A tryptophan sits beside a proline in a loop of the bacterial bleomycin resistance protein, the target here. The starting nanobody meets this loop and reaches across neighbouring strands to a short helix. All structures and effects on binding are computed, not measured.

Target sequence: MPNTIEFCHAIPVMPALDLSKAIAFYEQQLGFIKKFVYDDYVGISRGSVEVHLWLCNDPQIPENTSCRINVKNIEELYEEYWRANVIHPNGKLVVKPWGLKEFVILDLNRNAIHFAETVL

Starting nanobody: QVQLVESGGGLVQAGGSLRLSCAASGFTISGLPTAWYRQAPGKEREWVAAIIGSRDTTKYADSVKGRFTISRDNAKNTVYLQMNSLKPEDTAVYYCYVDGHRVYWGQGTQVTVSA

Predicted structure:
């Protein structure tokens, strides 16, 4: 079999102003688990999704940072995050004209995370 | 300080017309997916008209096709919704929506269509 290039995953790398507090937020509020920790860089995951956090000292950078995470069973995830009190009023679950159902949260440093699922 | 400000809502008789405006400030809307949503009491917020893509392709929900027209004036940083042949079923709060790095919603403007 010839070797074929295969793109597997992308890993968002997002800023965090305090890595210990960020790990706690992602674990306790968002259901992620810690994968590795270095002094200025951390990996966290939930299911097959991995996110990295880098230590940042400029609060404007998280304010302008976002990522998108595709999920299955987005209604159940939305209910989980609603109960965890992390759903922002502007981030309500809605169907978009491009055929995705989406909601948005802001993490502790105001990075935006868009969760999306295709509407069949 | 990013804002979307809707205007143009009101009370109108069935068969009438209204034009909604949504002025954006603090960012440029050109090139960003833009939509009008509406929410009637007790119902979920639903999109009714959208502009997407680099050629400003328009899309409409089936319930408003042929009656509503979305447009955008990039020079004025403003999006519009022309609503014709209004029906009582169109009664709702109408929201302007723009999707970018963040999602932005306007405050909403009430449209009431009397029989």
């Amino acid at each position: 079999m010839p070797n074929t290039i295969e793109f597997c995953h992308a890993i968002p790398v997002m800023p965090a102003l305090d890595l210990s507090k960020a790990i706690a937020f992602y674990e306790q509020q968002l259901g992620f688990i810690k994968k590795f920790v270095y002094d200025d860089y951390v990996g966290i995951s939930r299911g097959s999704v991995e996110v990295h956090l880098w230590l940042c000292n400029d609060p404007q950078i998280p304010e302008n940072t976002s990522c998108r995470i595709n999920v299955k069973n987005i209604e159940e995830l939305y209910e989980e995050y609603w109960r965890a009190n992390v759903i922002h009023p502007n981030g309500k679950l809605v169907v978009k004209p491009w055929g995705l159902k989406e909601f948005v949260i802001l993490d502790l440093n105001r990075n935006a995370i868009h969760f999306a699922e295709t509407v069949l | 300080q990013v804002q979307l400000v809707e205007s143009g809502g009101g009370l109108v008789q069935a068969g009438g017309s209204l034009r909604l405006s949504c002025a954006a400030s603090g960012f440029t809307i050109s090139g960003l997916p833009t939509a009008w949503y509406r929410q009637a009491p007790g119902k979920e917020r639903e999109w009714v008209a959208a502009i997407i893509g680099s050629r400003d392709t328009t899309k409409y929900a089936d319930s408003v096709k042929g009656r509503f027209t979305i447009s955008r004036d990039n020079a004025k940083n403003t999006v519009y919704l022309q609503m014709n042949s209004l029906k009582p079923e169109d009664t709702a709060v109408y929201y302007c929506y723009v999707d970018g790095h963040r999602v932005y919603w306007g405050q909403g403007t009430q449209v009431t269509v009397s029989a």

Numbering runs sequentially along each chain, not by an antibody scheme. Target residues are labelled as such, and all others belong to the binder.

## Trial 1

K59->V replaces a CDR2 lysine that hydrogen-bonds to the backbone of target P97. Calculations indicate that the substitution is neutral toward complex formation, and the starting design remains the running best. Valine only grazes the proline, suggesting that the lysine's bond contributes little here.

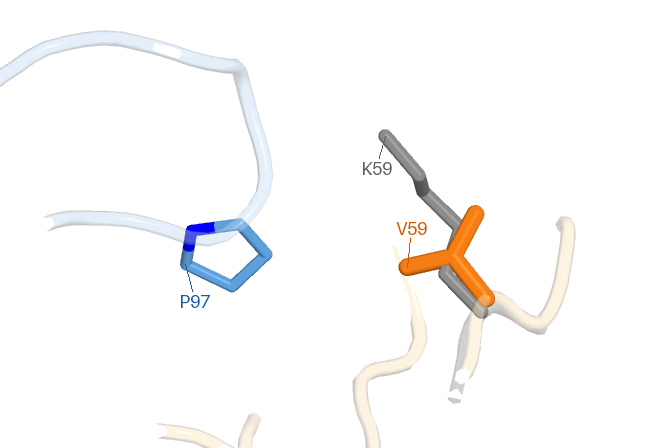
K59->V beside target P97, with the old side chain gray, the new one orange and the target blue. These views use one predicted model apiece and draw its polar contacts as dashes; some don't hold up in repeat predictions, and the text doesn't count them.

## Trial 2

T34->S + D99->S changes a CDR1 threonine with no steady contact and a CDR3 aspartate that forms a salt bridge with target K96 and rests against target W98, near the like-charged target E102. The pair appears detrimental to predicted binding and is dropped. S99 only brushes the tryptophan, and S34 stays out of contact. Losing the salt bridge is the likelier cause, though neither substitution is tested alone.

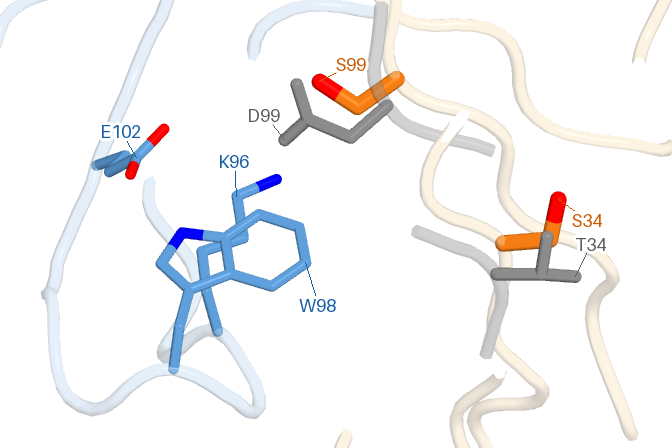
D99->S and T34->S, with target K96, W98 and E102.

## Trial 3

In P33->S + A50->S + I52->Q + R102->M, the first three residues lie against target P97 or W98, while the CDR3 arginine hydrogen-bonds to the backbone of target P62, E63 and R110. Predicted affinity worsens sharply, and the set is discarded. The variant cannot be placed reliably. Polar groups may suit the nonpolar loop poorly, and methionine cannot supply arginine's hydrogen bonds.

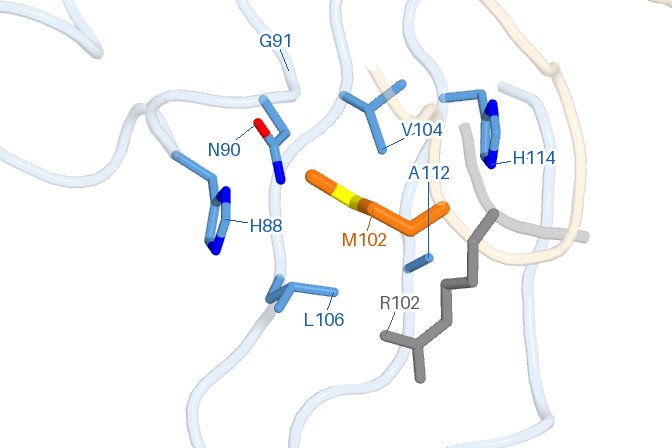
R102->M, with target residues including L106, A112 and H114.

## Trial 4

A35->V + H101->N alters a CDR1 alanine that grazes target P97 and a CDR3 histidine whose backbone bonds to target H114. The binder is predicted to hold on more tightly than the running best, and takes its place. V35 sits against the proline, while N101 keeps the backbone bond and adds hydrogen bonds to target N64 and S66. Fuller packing, better polar pairing or both could be responsible.

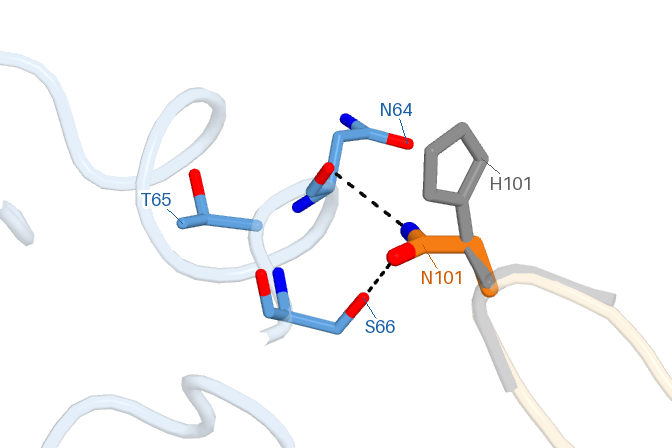
H101->N, with target N64, T65 and S66.

## Trial 5

P33->F + A50->Y + D99->E + N101->S replaces residues touching target W98 (P33, D99), target P97 (A50) and target N64, S66 and H114 (N101). Calculations indicate that the set strongly disfavors complex formation, so it is not kept. No dependable arrangement emerges. The new aromatic rings may crowd the target loop, but the cause cannot be isolated.

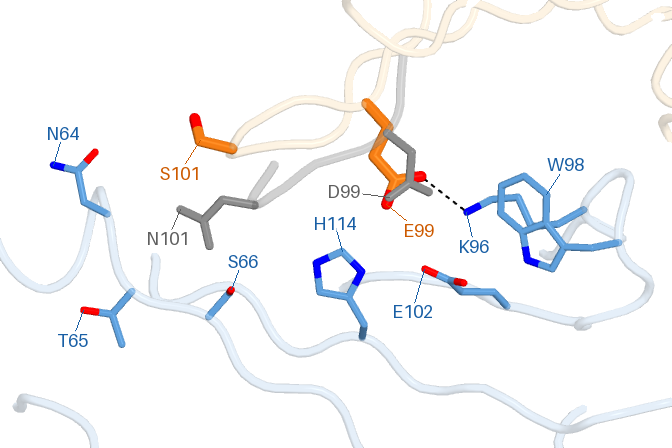
D99->E and N101->S, with target residues including S66, K96 and W98.

## Trial 6

P33->V + T34->S + D99->S + N101->P changes two neighbours of target W98, the noncontacting T34, and the asparagine bonded to target N64 and S66. The combination appears highly detrimental to predicted binding and is set aside. V33 still meets the tryptophan, but S99 merely skims target K96, and P101 retains only the backbone bond to target H114. Proline's inability to donate hydrogen bonds plausibly contributes.

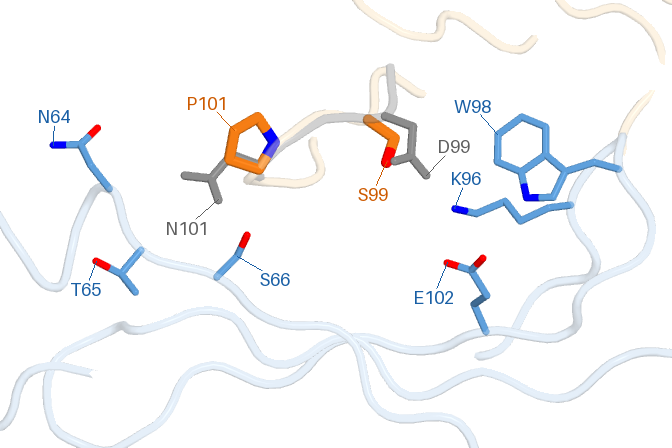
N101->P and D99->S, with target residues including N64, S66 and K96.

## Trial 7

I52->Y + Y97->F + N101->D + V103->T involves an isoleucine now grazing target W98, a tyrosine hydrogen-bonded to target K96, the same asparagine, and a valine against target V104. Predicted affinity improves, and all four are carried forward.

Y52 remains marginal, and F97 lies along the lysine without a hydrogen bond. D101 keeps the bonds to target S66 and H114. T103 bonds to the backbone of target N90 as framework W105 loses such a bond, and R102 gains contact with target L106. CDR3 may be better seated, although no single substitution can take the credit.

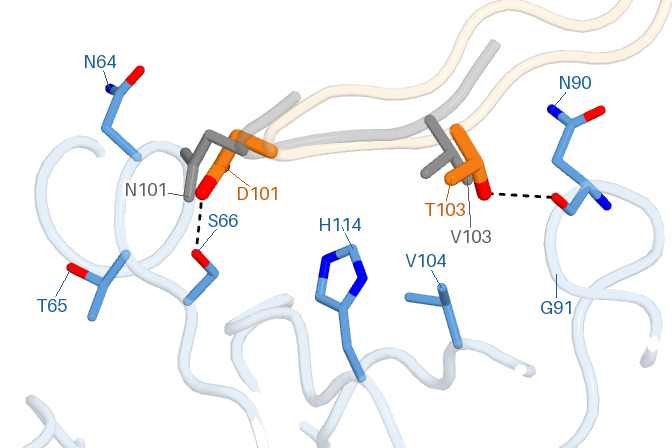
N101->D and V103->T, with target residues including S66, N90 and V104.

## Trial 8

G100->L + Y104->L replaces CDR3 residues that only skim target H114 and N90, respectively. The binder is expected to hold on far more loosely than the running best, which stands. Both leucines remain peripheral, and R102 leaves target L106, though it and W105 gain hydrogen bonds to the target backbone. These contacts hardly explain the loss; the loop may need glycine's conformational freedom.

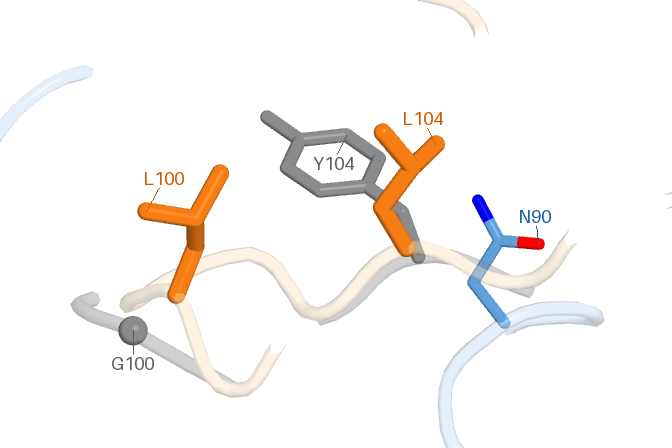
G100->L and Y104->L, with target N90.

## Trial 9

V35->A + Y52->I + D101->N + T103->V restores earlier residues. At present V35 touches target P97 and W98, Y52 grazes target W98, D101 bonds to target S66 and H114, and T103 to target N90. Calculations indicate that the reversal strongly disfavors complex formation, and it is rejected. I52, N101 and V103 all make contacts, but A35 nearly loses the proline, and both the threonine's bond and R102's contact with target L106 disappear. The packing of V35 may be part of what is missed.

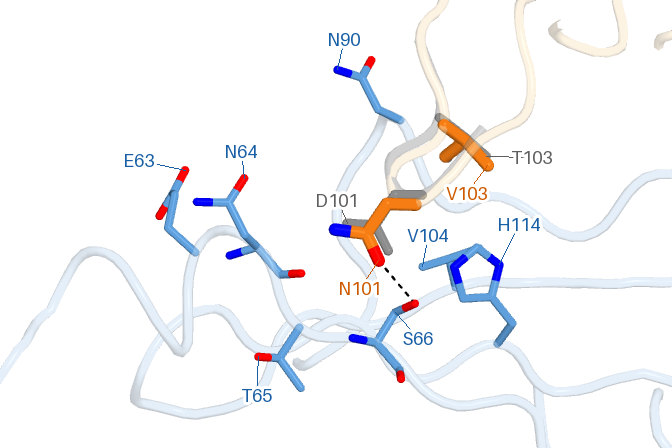
D101->N and T103->V, with target residues including S66, N90 and V104.

## Trial 10

D99->S + T103->E removes the salt bridge to target K96 and the threonine's bond to target N90. The pair appears detrimental to predicted binding and is not retained. S99 hardly reaches target W98. E103 forms its own salt bridge with target K96 but lies near target E102, so relocating the charge seemingly fails to compensate.

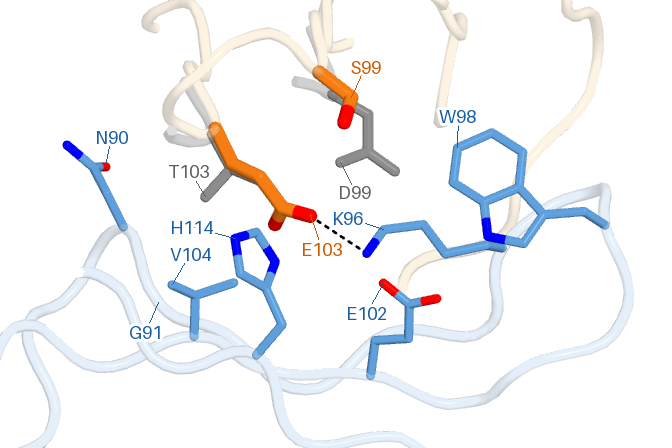
T103->E and D99->S, with target residues including N90, K96 and E102.

## Trial 11

K59->D + D101->S changes the lysine bonded to target P97 and the aspartate bonded to target S66 and H114. Predicted affinity worsens, leaving the running best unchanged. D59 only brushes the proline, and S101 keeps just the backbone bond to the histidine. Since valine was tolerated at 59, losing the bond to target S66 is the likelier cause, although the new negative charge at 59 may also matter.

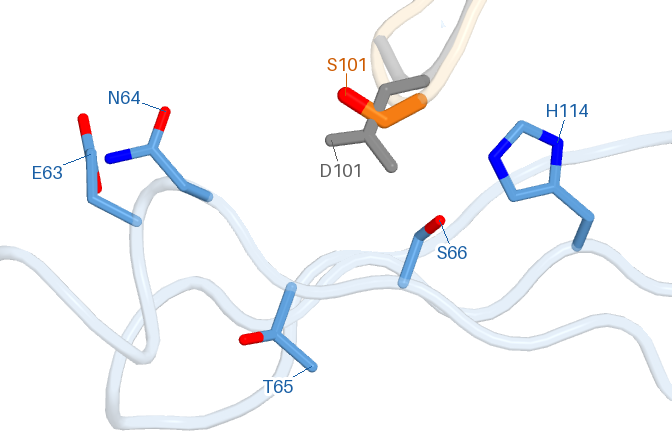
D101->S, with target residues including S66 and H114.

## Trial 12

T34->M alters a CDR1 residue with no steady target contact. The binder is predicted to hold on more tightly than the running best, and methionine is kept. M34 makes no steady contact either, but R102 gains a hydrogen bond to the backbone of target T65. The effect is presumably indirect, perhaps through the nanobody's own packing.

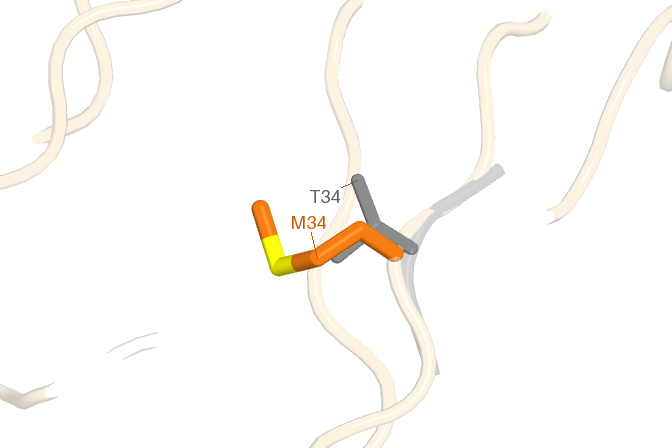
T34->M, with no target residue close enough to be drawn.

## Trial 13

R102->E reverses the charge of a residue that bonds to the backbone of target P62, E63, T65 and R110 and lies against target L106 and A112. Calculations indicate that this strongly disfavors complex formation, and arginine stays. E102 of the binder only grazes target E63, while D101 loses its bond to target S66 and W105 its bond to target N90. Glutamate cannot donate hydrogen bonds to backbone carbonyls, so an anchor for CDR3 is probably lost.

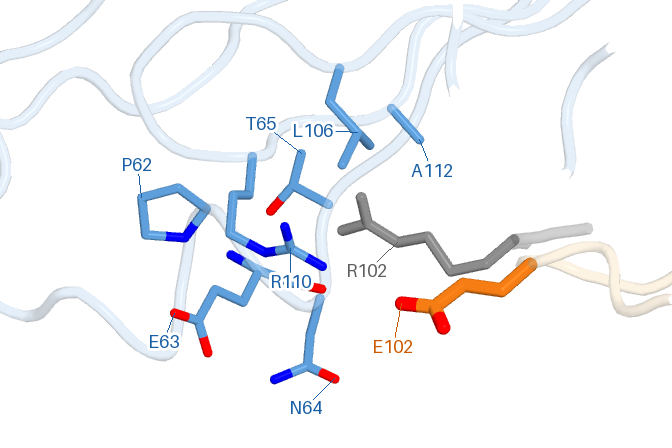
R102->E, with target residues including P62, E63, T65 and R110.

## Trial 14

P33->Q + A50->S + D101->H + R102->F replaces contacts with target W98, P97, S66 and the backbone around target E63, respectively. The set appears highly detrimental to predicted binding and is discarded. Its placement on the target is uncertain. Losing the arginine could suffice, since phenylalanine also lacks side-chain donors.

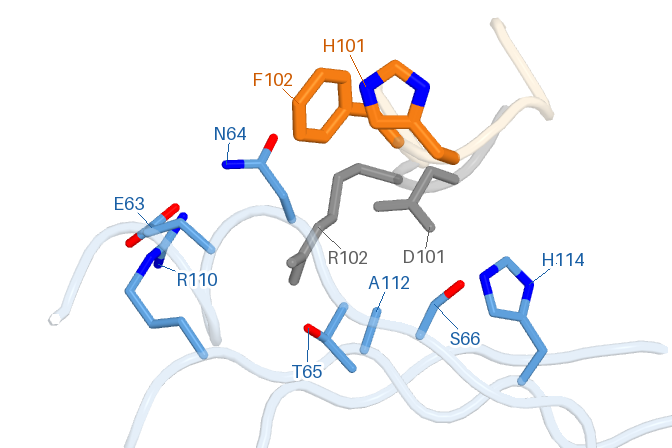
R102->F and D101->H, laid onto the earlier design's pose, with target residues including E63, S66 and R110.

## Trial 15

F97->K + G100->E + D101->F + Y104->F alters the ring against target K96, the aspartate bonded to target S66, and two residues skimming target H114 and N90. Predicted affinity falls steeply, and none is adopted. No trustworthy complex is obtained. Possible causes include placing lysine beside lysine, removing a hydrogen-bond acceptor and again replacing the glycine.

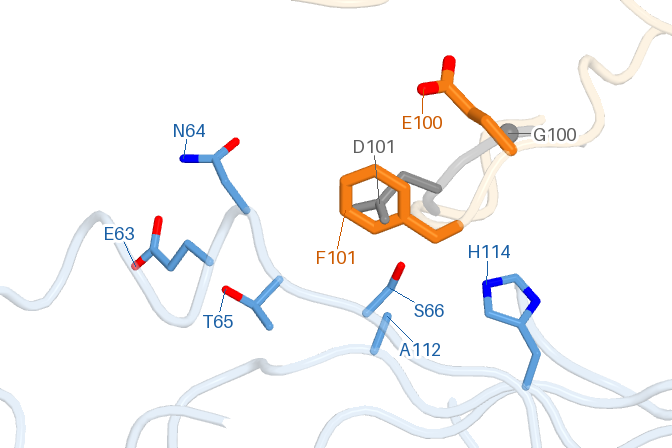
D101->F and G100->E, with target residues including S66 and H114.

## Trial 16

P33->I + V35->I + F97->Y + D99->F changes residues touching target W98, P97 and K96, including the salt-bridging aspartate. The binder is expected to hold on more loosely than the running best, which is retained. All four new residues contact this stretch, and Y97 regains its hydrogen bond, but the salt bridge vanishes and K59 no longer leans on the proline. Added bulk seems a poor exchange for the charge pair.

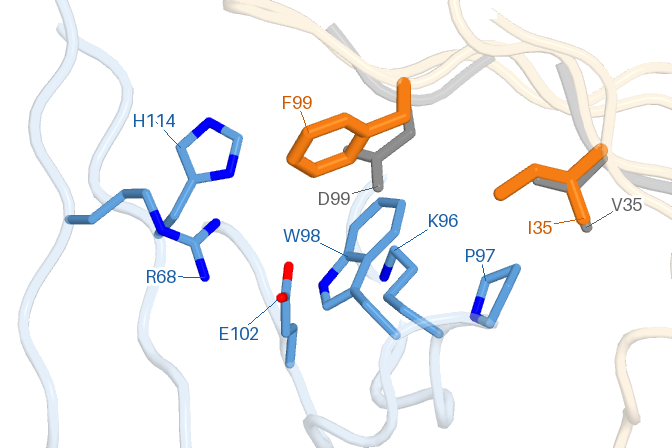
D99->F and V35->I, with target residues including K96, P97 and W98.

## What the target favors

The best design overall comes from trial 12 and carries T34->M + A35->V + I52->Y + Y97->F + H101->D + V103->T. It is predicted to bind far better than the start, with a confidently modelled interface.

Final nanobody: QVQLVESGGGLVQAGGSLRLSCAASGFTISGLPMVWYRQAPGKEREWVAAIYGSRDTTKYADSVKGRFTISRDNAKNTVYLQMNSLKPEDTAVYYCFVDGDRTYWGQGTQVTVSA

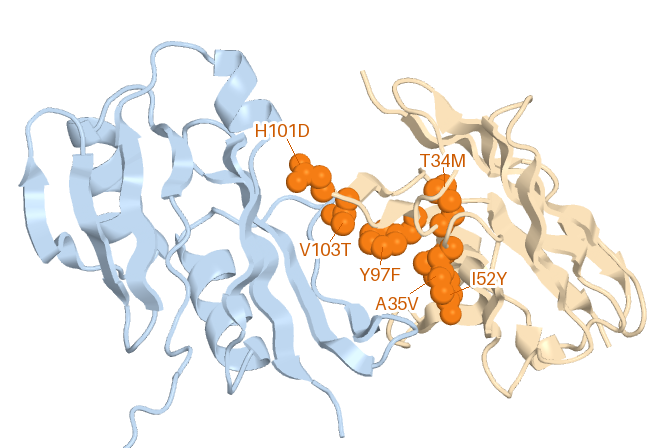
The whole final complex, with the target pale blue, the binder pale orange and side chains that differ from the start as orange spheres.

The predictions most clearly favor arginine at 102, donating hydrogen bonds to the target backbone around E63. They also favor a compact acceptor at 101 for target S66, threonine at 103 for target N90, and F97 with an aspartate at 99 beside target K96, although these preferences rest on combined substitutions.

Target P97 and W98 are met by the largely nonpolar P33, V35, W47 and A50, while framework Y37 and W105 cover target V94. Methionine at 34 helps without steady contact, and position 59 tolerates valine. The predictions argue against an acidic residue at 102 and, less directly, against replacing D99 or G100, or putting polar or bulky side chains at 33 and 50.